The target is the large ribosomal RNA subunit accumulation protein YceD, from Natronocella acetinitrilica.

Target sequence: MTSLSPPATVDVARWLDQRREVLGVLPVAGMARLCELLTDDRGSVDVALKLGRDIGRRPVISGELHLNVWLLCQRCLQAFEWRATLPVSIGIVASEAEAEALPESLDPLIVDDGELRLHALIEDEVILGLPIVARHPDEVGCLKAPRSKSQPQAESKPNPFAALESLKRRDD

Starting binder, a 70-residue minibinder: DDDRRELDEYFYRFRRALKLIERELEKQPDKHKGKREELDELFEELEKADPSNLTKIRRKIRLLLQEVFR

Every structure and binding effect here was a model prediction, and experiments might show otherwise.

## Position 47

We begin with the binder's glutamate 47 to arginine, in helix 2, where the glutamate had no lasting contact with the target. The predicted verdict on binding was steady, and the starting sequence remained the working design. The arginine found no partner either, which probably explained why reversing the charge mattered so little.

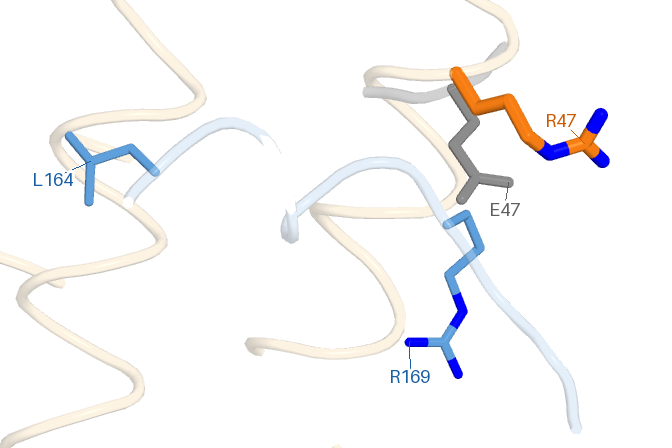
Glutamate 47 to arginine near target Leu164 and Arg169, with the old side chain gray, the new one orange and target residues blue. Each close-up shows one of several predicted models, with close polar atoms joined by dashes; the discussion ignores those that don't recur across predictions.

## Position 65

Next came leucine 65 to methionine, in helix 3, where the leucine rested against the target's Asp124 and Leu128. This substitution was predicted to favor binding, and the variant became the working design. Methionine kept those neighbors and also reached the target's Ile127 as the binder shifted. Its longer, flexible side chain probably fitted this hydrophobic patch more fully.

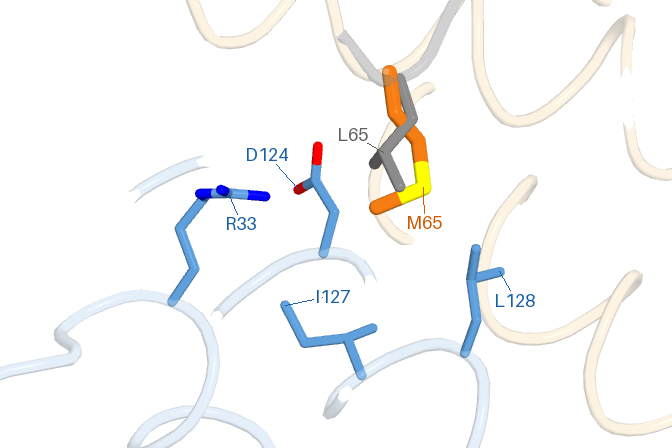
Leucine 65 to methionine, with target Arg33, Asp124, Ile127 and Leu128.

## Position 22

In helix 1, glutamate 22 to arginine replaced a residue with no regular partner on the target. The model flagged a possible loss of affinity, and the substitution was dropped. Arg22 made no stable contact either, but the binder moved. Its Glu9 lost a hydrogen bond to the backbone of target Ile132, and its Arg16 left target Leu37, so the cost may have been indirect.

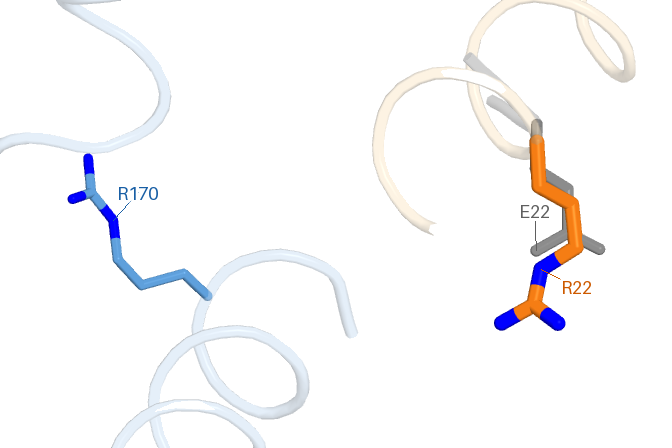
Glutamate 22 to arginine, with target Arg170.

## Positions 16 and 47

This variant combined arginine 16 to lysine with glutamate 47 to arginine. Glu47 lay clear of the target. Arg16, in helix 1, pressed against the target's Leu37, Leu130 and Ile132 and hydrogen-bonded to the backbone of Ile127, Leu130 and Pro131.

This form was predicted to grip the target far less tightly and was set aside. Lys16 only grazed Ile132, Arg47 engaged nothing, and the binder's Glu9 lost its backbone bond. Since the substitution at 47 had been neutral in the starting design, lysine was the likelier cause. It kept the charge but lacked arginine's broad guanidinium group, which can donate hydrogen bonds to several carbonyls at once.

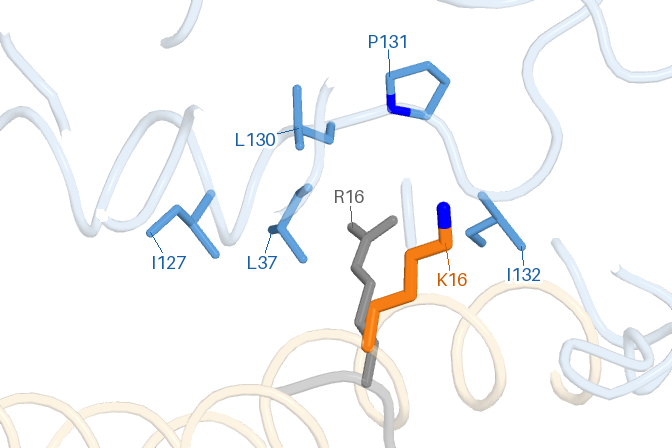
Arginine 16 to lysine, with target Leu37, Ile127, Leu130, Pro131 and Ile132.

## Positions 16 and 62

Arginine 16 to asparagine came together with arginine 62 to glutamine. Arg16 held the backbone we just saw, while Arg62, in helix 3, formed salt bridges with the target's Asp107 and Glu125 and lay against Leu128.

Benchmarked against the working design, the variant ranked far lower for predicted binding and was discarded. Asn16 retained only target Leu37. Gln62 stayed against Asp107 and Leu128 and hydrogen-bonded to Glu125, but the salt bridges were gone. Either loss could have contributed, and this variant could not separate them.

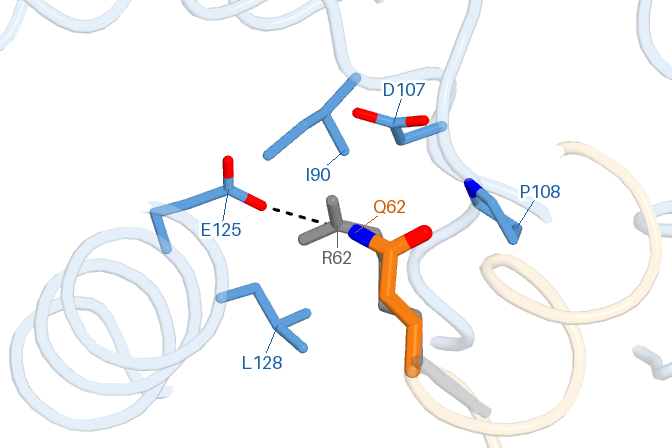
Arginine 62 to glutamine, with target Ile90, Asp107, Pro108, Glu125 and Leu128.

## Position 59

Then came arginine 59 to lysine, in helix 3. The arginine hydrogen-bonded to the backbone of target Ala99 and Leu102 and leaned on Pro108. In the model, lysine seemed to enhance affinity, and this became the working design. Lys59 bonded instead to the backbone of Pro103 and Leu106 and touched Glu104 as well as Pro108. It may have fitted this loop more comfortably, though the new bonds were not necessarily the reason.

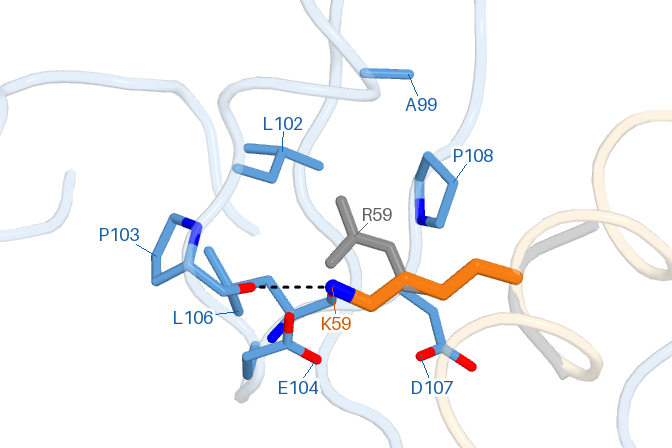
Arginine 59 to lysine, with target Ala99, Leu102, Pro103, Glu104, Leu106, Asp107 and Pro108.

## Position 16

Arginine 16 to glutamine changed only the residue that held the target backbone at Ile127, Leu130 and Pro131. The computed verdict was that binding worsened sharply, so arginine stayed. Gln16 merely brushed target Leu37, the binder shifted, and its Glu9 again lost the bond to target Ile132. A shorter, neutral amide apparently could not stand in for the guanidinium group.

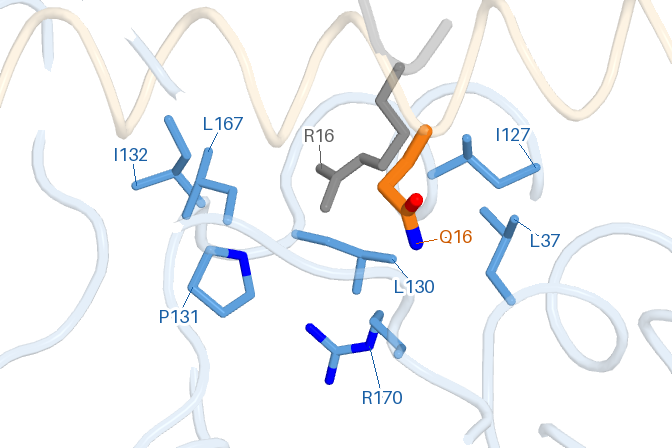
Arginine 16 to glutamine, with target Leu37, Ile127, Leu130, Pro131, Ile132, Leu167 and Arg170.

## Position 12

Tyrosine 12 to phenylalanine removed the hydroxyl from a helix 1 residue that touched the target's Ile132, Leu167 and Lys168. It had a neutral influence on predicted binding and was not adopted. The ring stayed against Ile132 but lost the other neighbors, suggesting that the hydroxyl and those contacts with the target's tail added little.

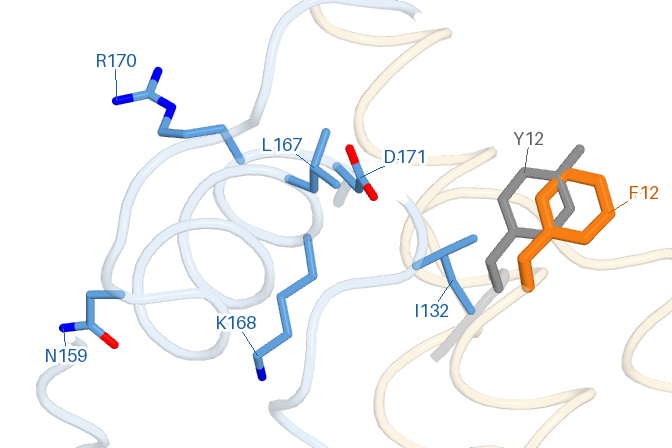
Tyrosine 12 to phenylalanine, with target Ile132, Asn159, Leu167, Lys168, Arg170 and Asp171.

## Position 16 again

Arginine 16 to glutamate reversed the charge facing the target's backbone from Ile127 to Pro131. The model flagged a possible large loss of affinity, and the working design stood. Glu16 touched only target Leu37, and the binder's Glu9 lost its backbone bond once more. A carboxylate cannot donate hydrogen bonds to carbonyls, which probably left this part of helix 1 poorly anchored.

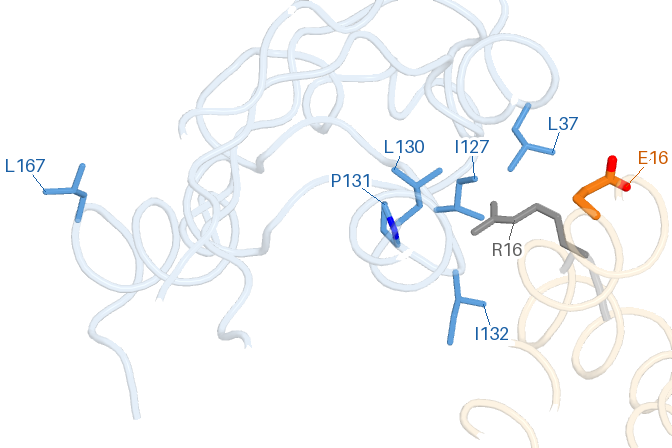
Arginine 16 to glutamate, with target Leu37, Ile127, Leu130, Pro131, Ile132 and Leu167.

## Position 59 again

Lysine 59 to phenylalanine replaced the side chain bonded to the backbone of target Pro103 and Leu106. This form was predicted to grip about as tightly, and lysine was retained. The ring settled against the target's Ala99, Pro108 and Ile110, while the binder's Arg58 gained a salt bridge with target Glu125. These gains may have offset the lost hydrogen bonds.

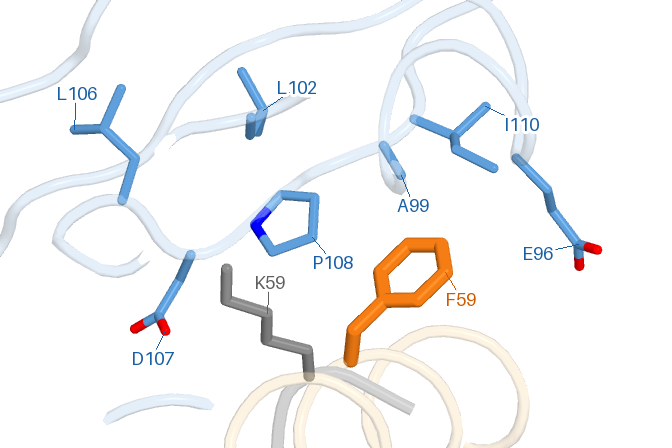
Lysine 59 to phenylalanine, with target Glu96, Ala99, Leu102, Leu106, Asp107, Pro108 and Ile110.

## Position 5

Near the start of helix 1, arginine 5 to glutamate altered a residue that only skimmed the target's Lys157. Against the working design, the variant ranked about equally for predicted binding and was not kept. Glu5 formed no lasting contact, so this position probably lay too far out for its charge to matter.

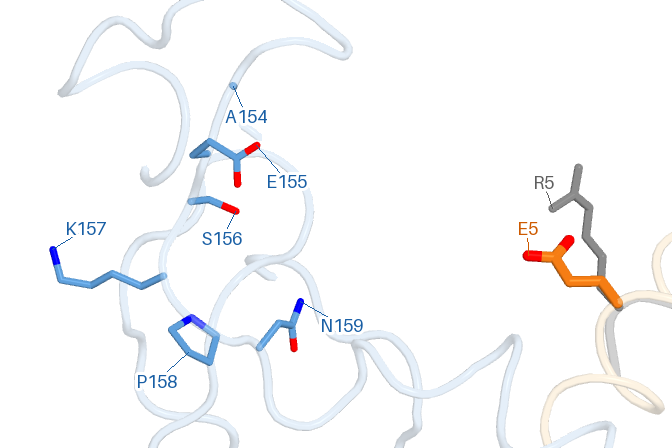
Arginine 5 to glutamate, with target Ala154 through Asn159.

## Positions 8 and 11

Aspartate 8 to isoleucine was paired with phenylalanine 11 to lysine, both in helix 1. Asp8 had no consistent partner, and Phe11 lay against the target's Lys168. Together they seemed to enhance computed affinity, and both entered the working design. Neither new residue engaged the target, and the binder's Tyr12 and Arg15 lost contacts with target Lys168 and Leu167, respectively. The contacts did not explain the gain, and neither substitution could be credited alone.

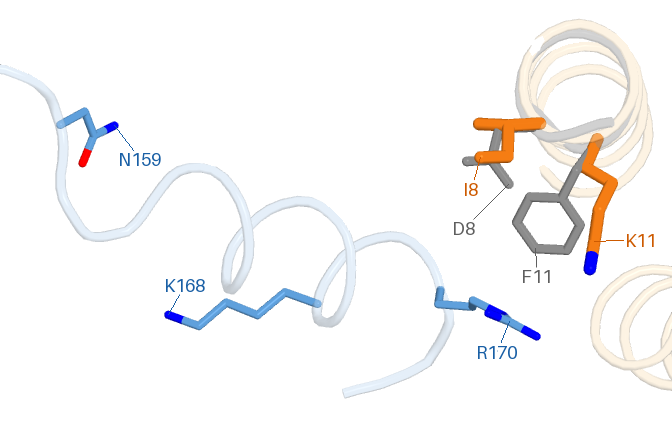
Aspartate 8 to isoleucine and phenylalanine 11 to lysine, with target Asn159, Lys168 and Arg170.

## Position 69

At the end of helix 3, phenylalanine 69 to valine shrank a residue resting on the target's Arg33. The predicted verdict was little change, and phenylalanine stayed. Valine still reached Arg33, so an aromatic ring appeared unnecessary there.

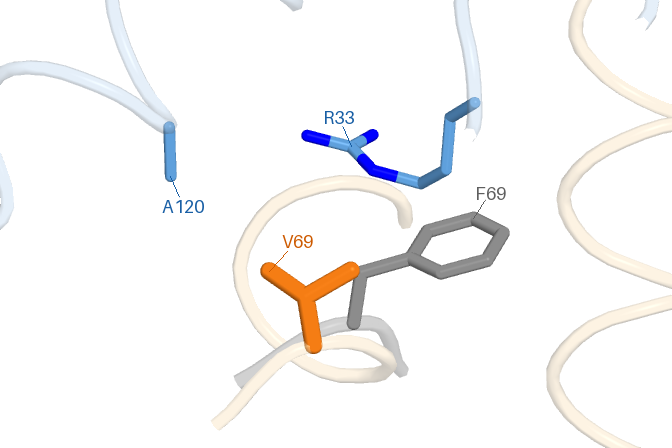
Phenylalanine 69 to valine, with target Arg33 and Ala120.

## Position 9

Glutamate 9 to alanine trimmed a helix 1 side chain that lay against target Ile132 and hydrogen-bonded to its backbone. This was predicted to disfavor binding strongly, and it was rejected. Ala9 scarcely reached Ile132. The binder's Arg13 also lost its hold on target Gly129 and Leu130, and its Arg16 lost the bond to target Ile127. Glutamate, able to accept a hydrogen bond from a backbone NH, had probably helped position this whole network.

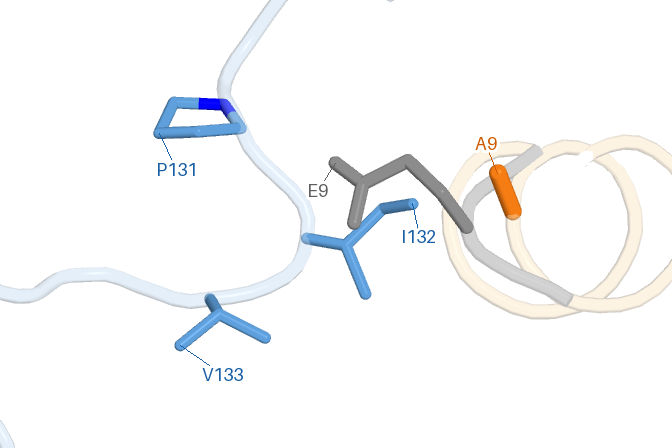
Glutamate 9 to alanine, with target Pro131, Ile132 and Val133.

## Position 15

Arginine 15 to phenylalanine changed a helix 1 residue that by now had no persistent target contact. The model flagged it as probably making no difference to affinity, and it was not carried forward. The ring only glanced off the target's Pro160, presumably burying too little surface to help.

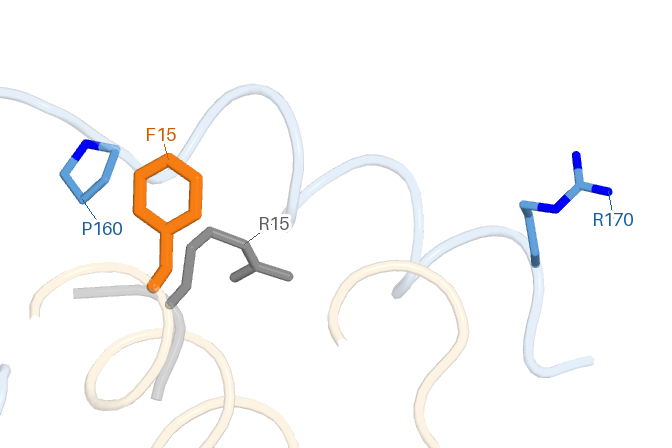
Arginine 15 to phenylalanine, with target Pro160 and Arg170.

## Position 23

Arginine 23 to asparagine replaced the helix 1 partner in a salt bridge with the target's Glu36. This form was expected to grip about as tightly, and the working design was unchanged. Asn23 made no replacement contact, suggesting that the bridge was worth little, as is common for ion pairs exposed to water.

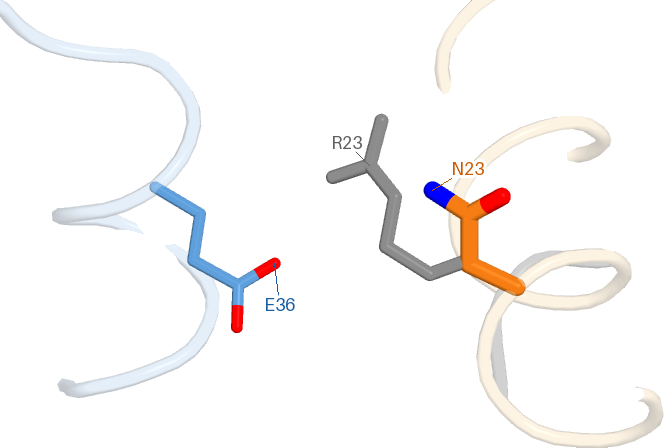
Arginine 23 to asparagine, with target Glu36.

## Position 66

In helix 3, glutamine 66 to valine changed a residue that touched the target's Leu109 and Ile110 and hydrogen-bonded to the Ile110 backbone. The variant ranked level with the working design for predicted binding and was not taken up. Valine kept only Leu109, and the binder's Met65 lost contact with target Ile127. Why these losses cost so little was unclear from the contacts.

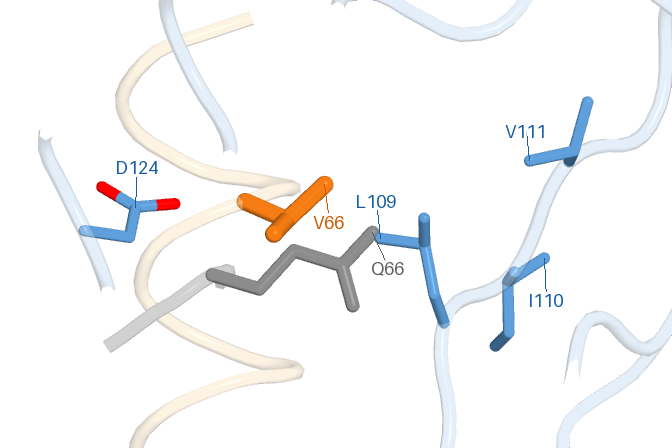
Glutamine 66 to valine, with target Leu109, Ile110, Val111 and Asp124.

## The final design

The best design carried leucine 65 to methionine, arginine 59 to lysine, aspartate 8 to isoleucine and phenylalanine 11 to lysine. Its predicted binding was far better than that of the start, and its interface was modelled with confidence.

Final sequence: DDDRRELIEYKYRFRRALKLIERELEKQPDKHKGKREELDELFEELEKADPSNLTKIRKKIRLLMQEVFR

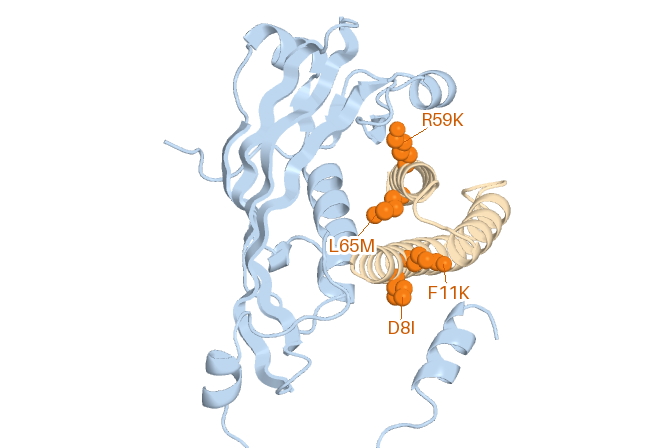
The final complex, with the target pale blue, the binder pale orange and the side chains that differ from the start as orange spheres.

So what did this target want? Above all, the predictions favored side chains on helix 1 that could hydrogen-bond to the target backbone from Ile127 to Ile132: arginine at 16 and glutamate at 9, with Arg13 alongside. The substitutions to avoid were alanine at 9 and any tested replacement at 16, even lysine, although lysine and asparagine there were tried only in pairs. Arginine at 22 was also unfavorable, despite lying outside the interface.

On helix 3, the predictions favored methionine over leucine at 65, against the target's Ile127 and Leu128. At 59, beside target Pro108, they preferred lysine to arginine, and phenylalanine did about as well as lysine. The binder's Arg58 and Arg62 met the target's acidic Asp107, with Arg62 also reaching Glu125, but neither was tested alone. Ile8 and Lys11 were favored as a pair, while positions 5, 12, 15, 23, 47, 66 and 69 tolerated the substitutions tried. In these predictions, the side chains most worth protecting were Glu9 and Arg16, anchored to the target's backbone.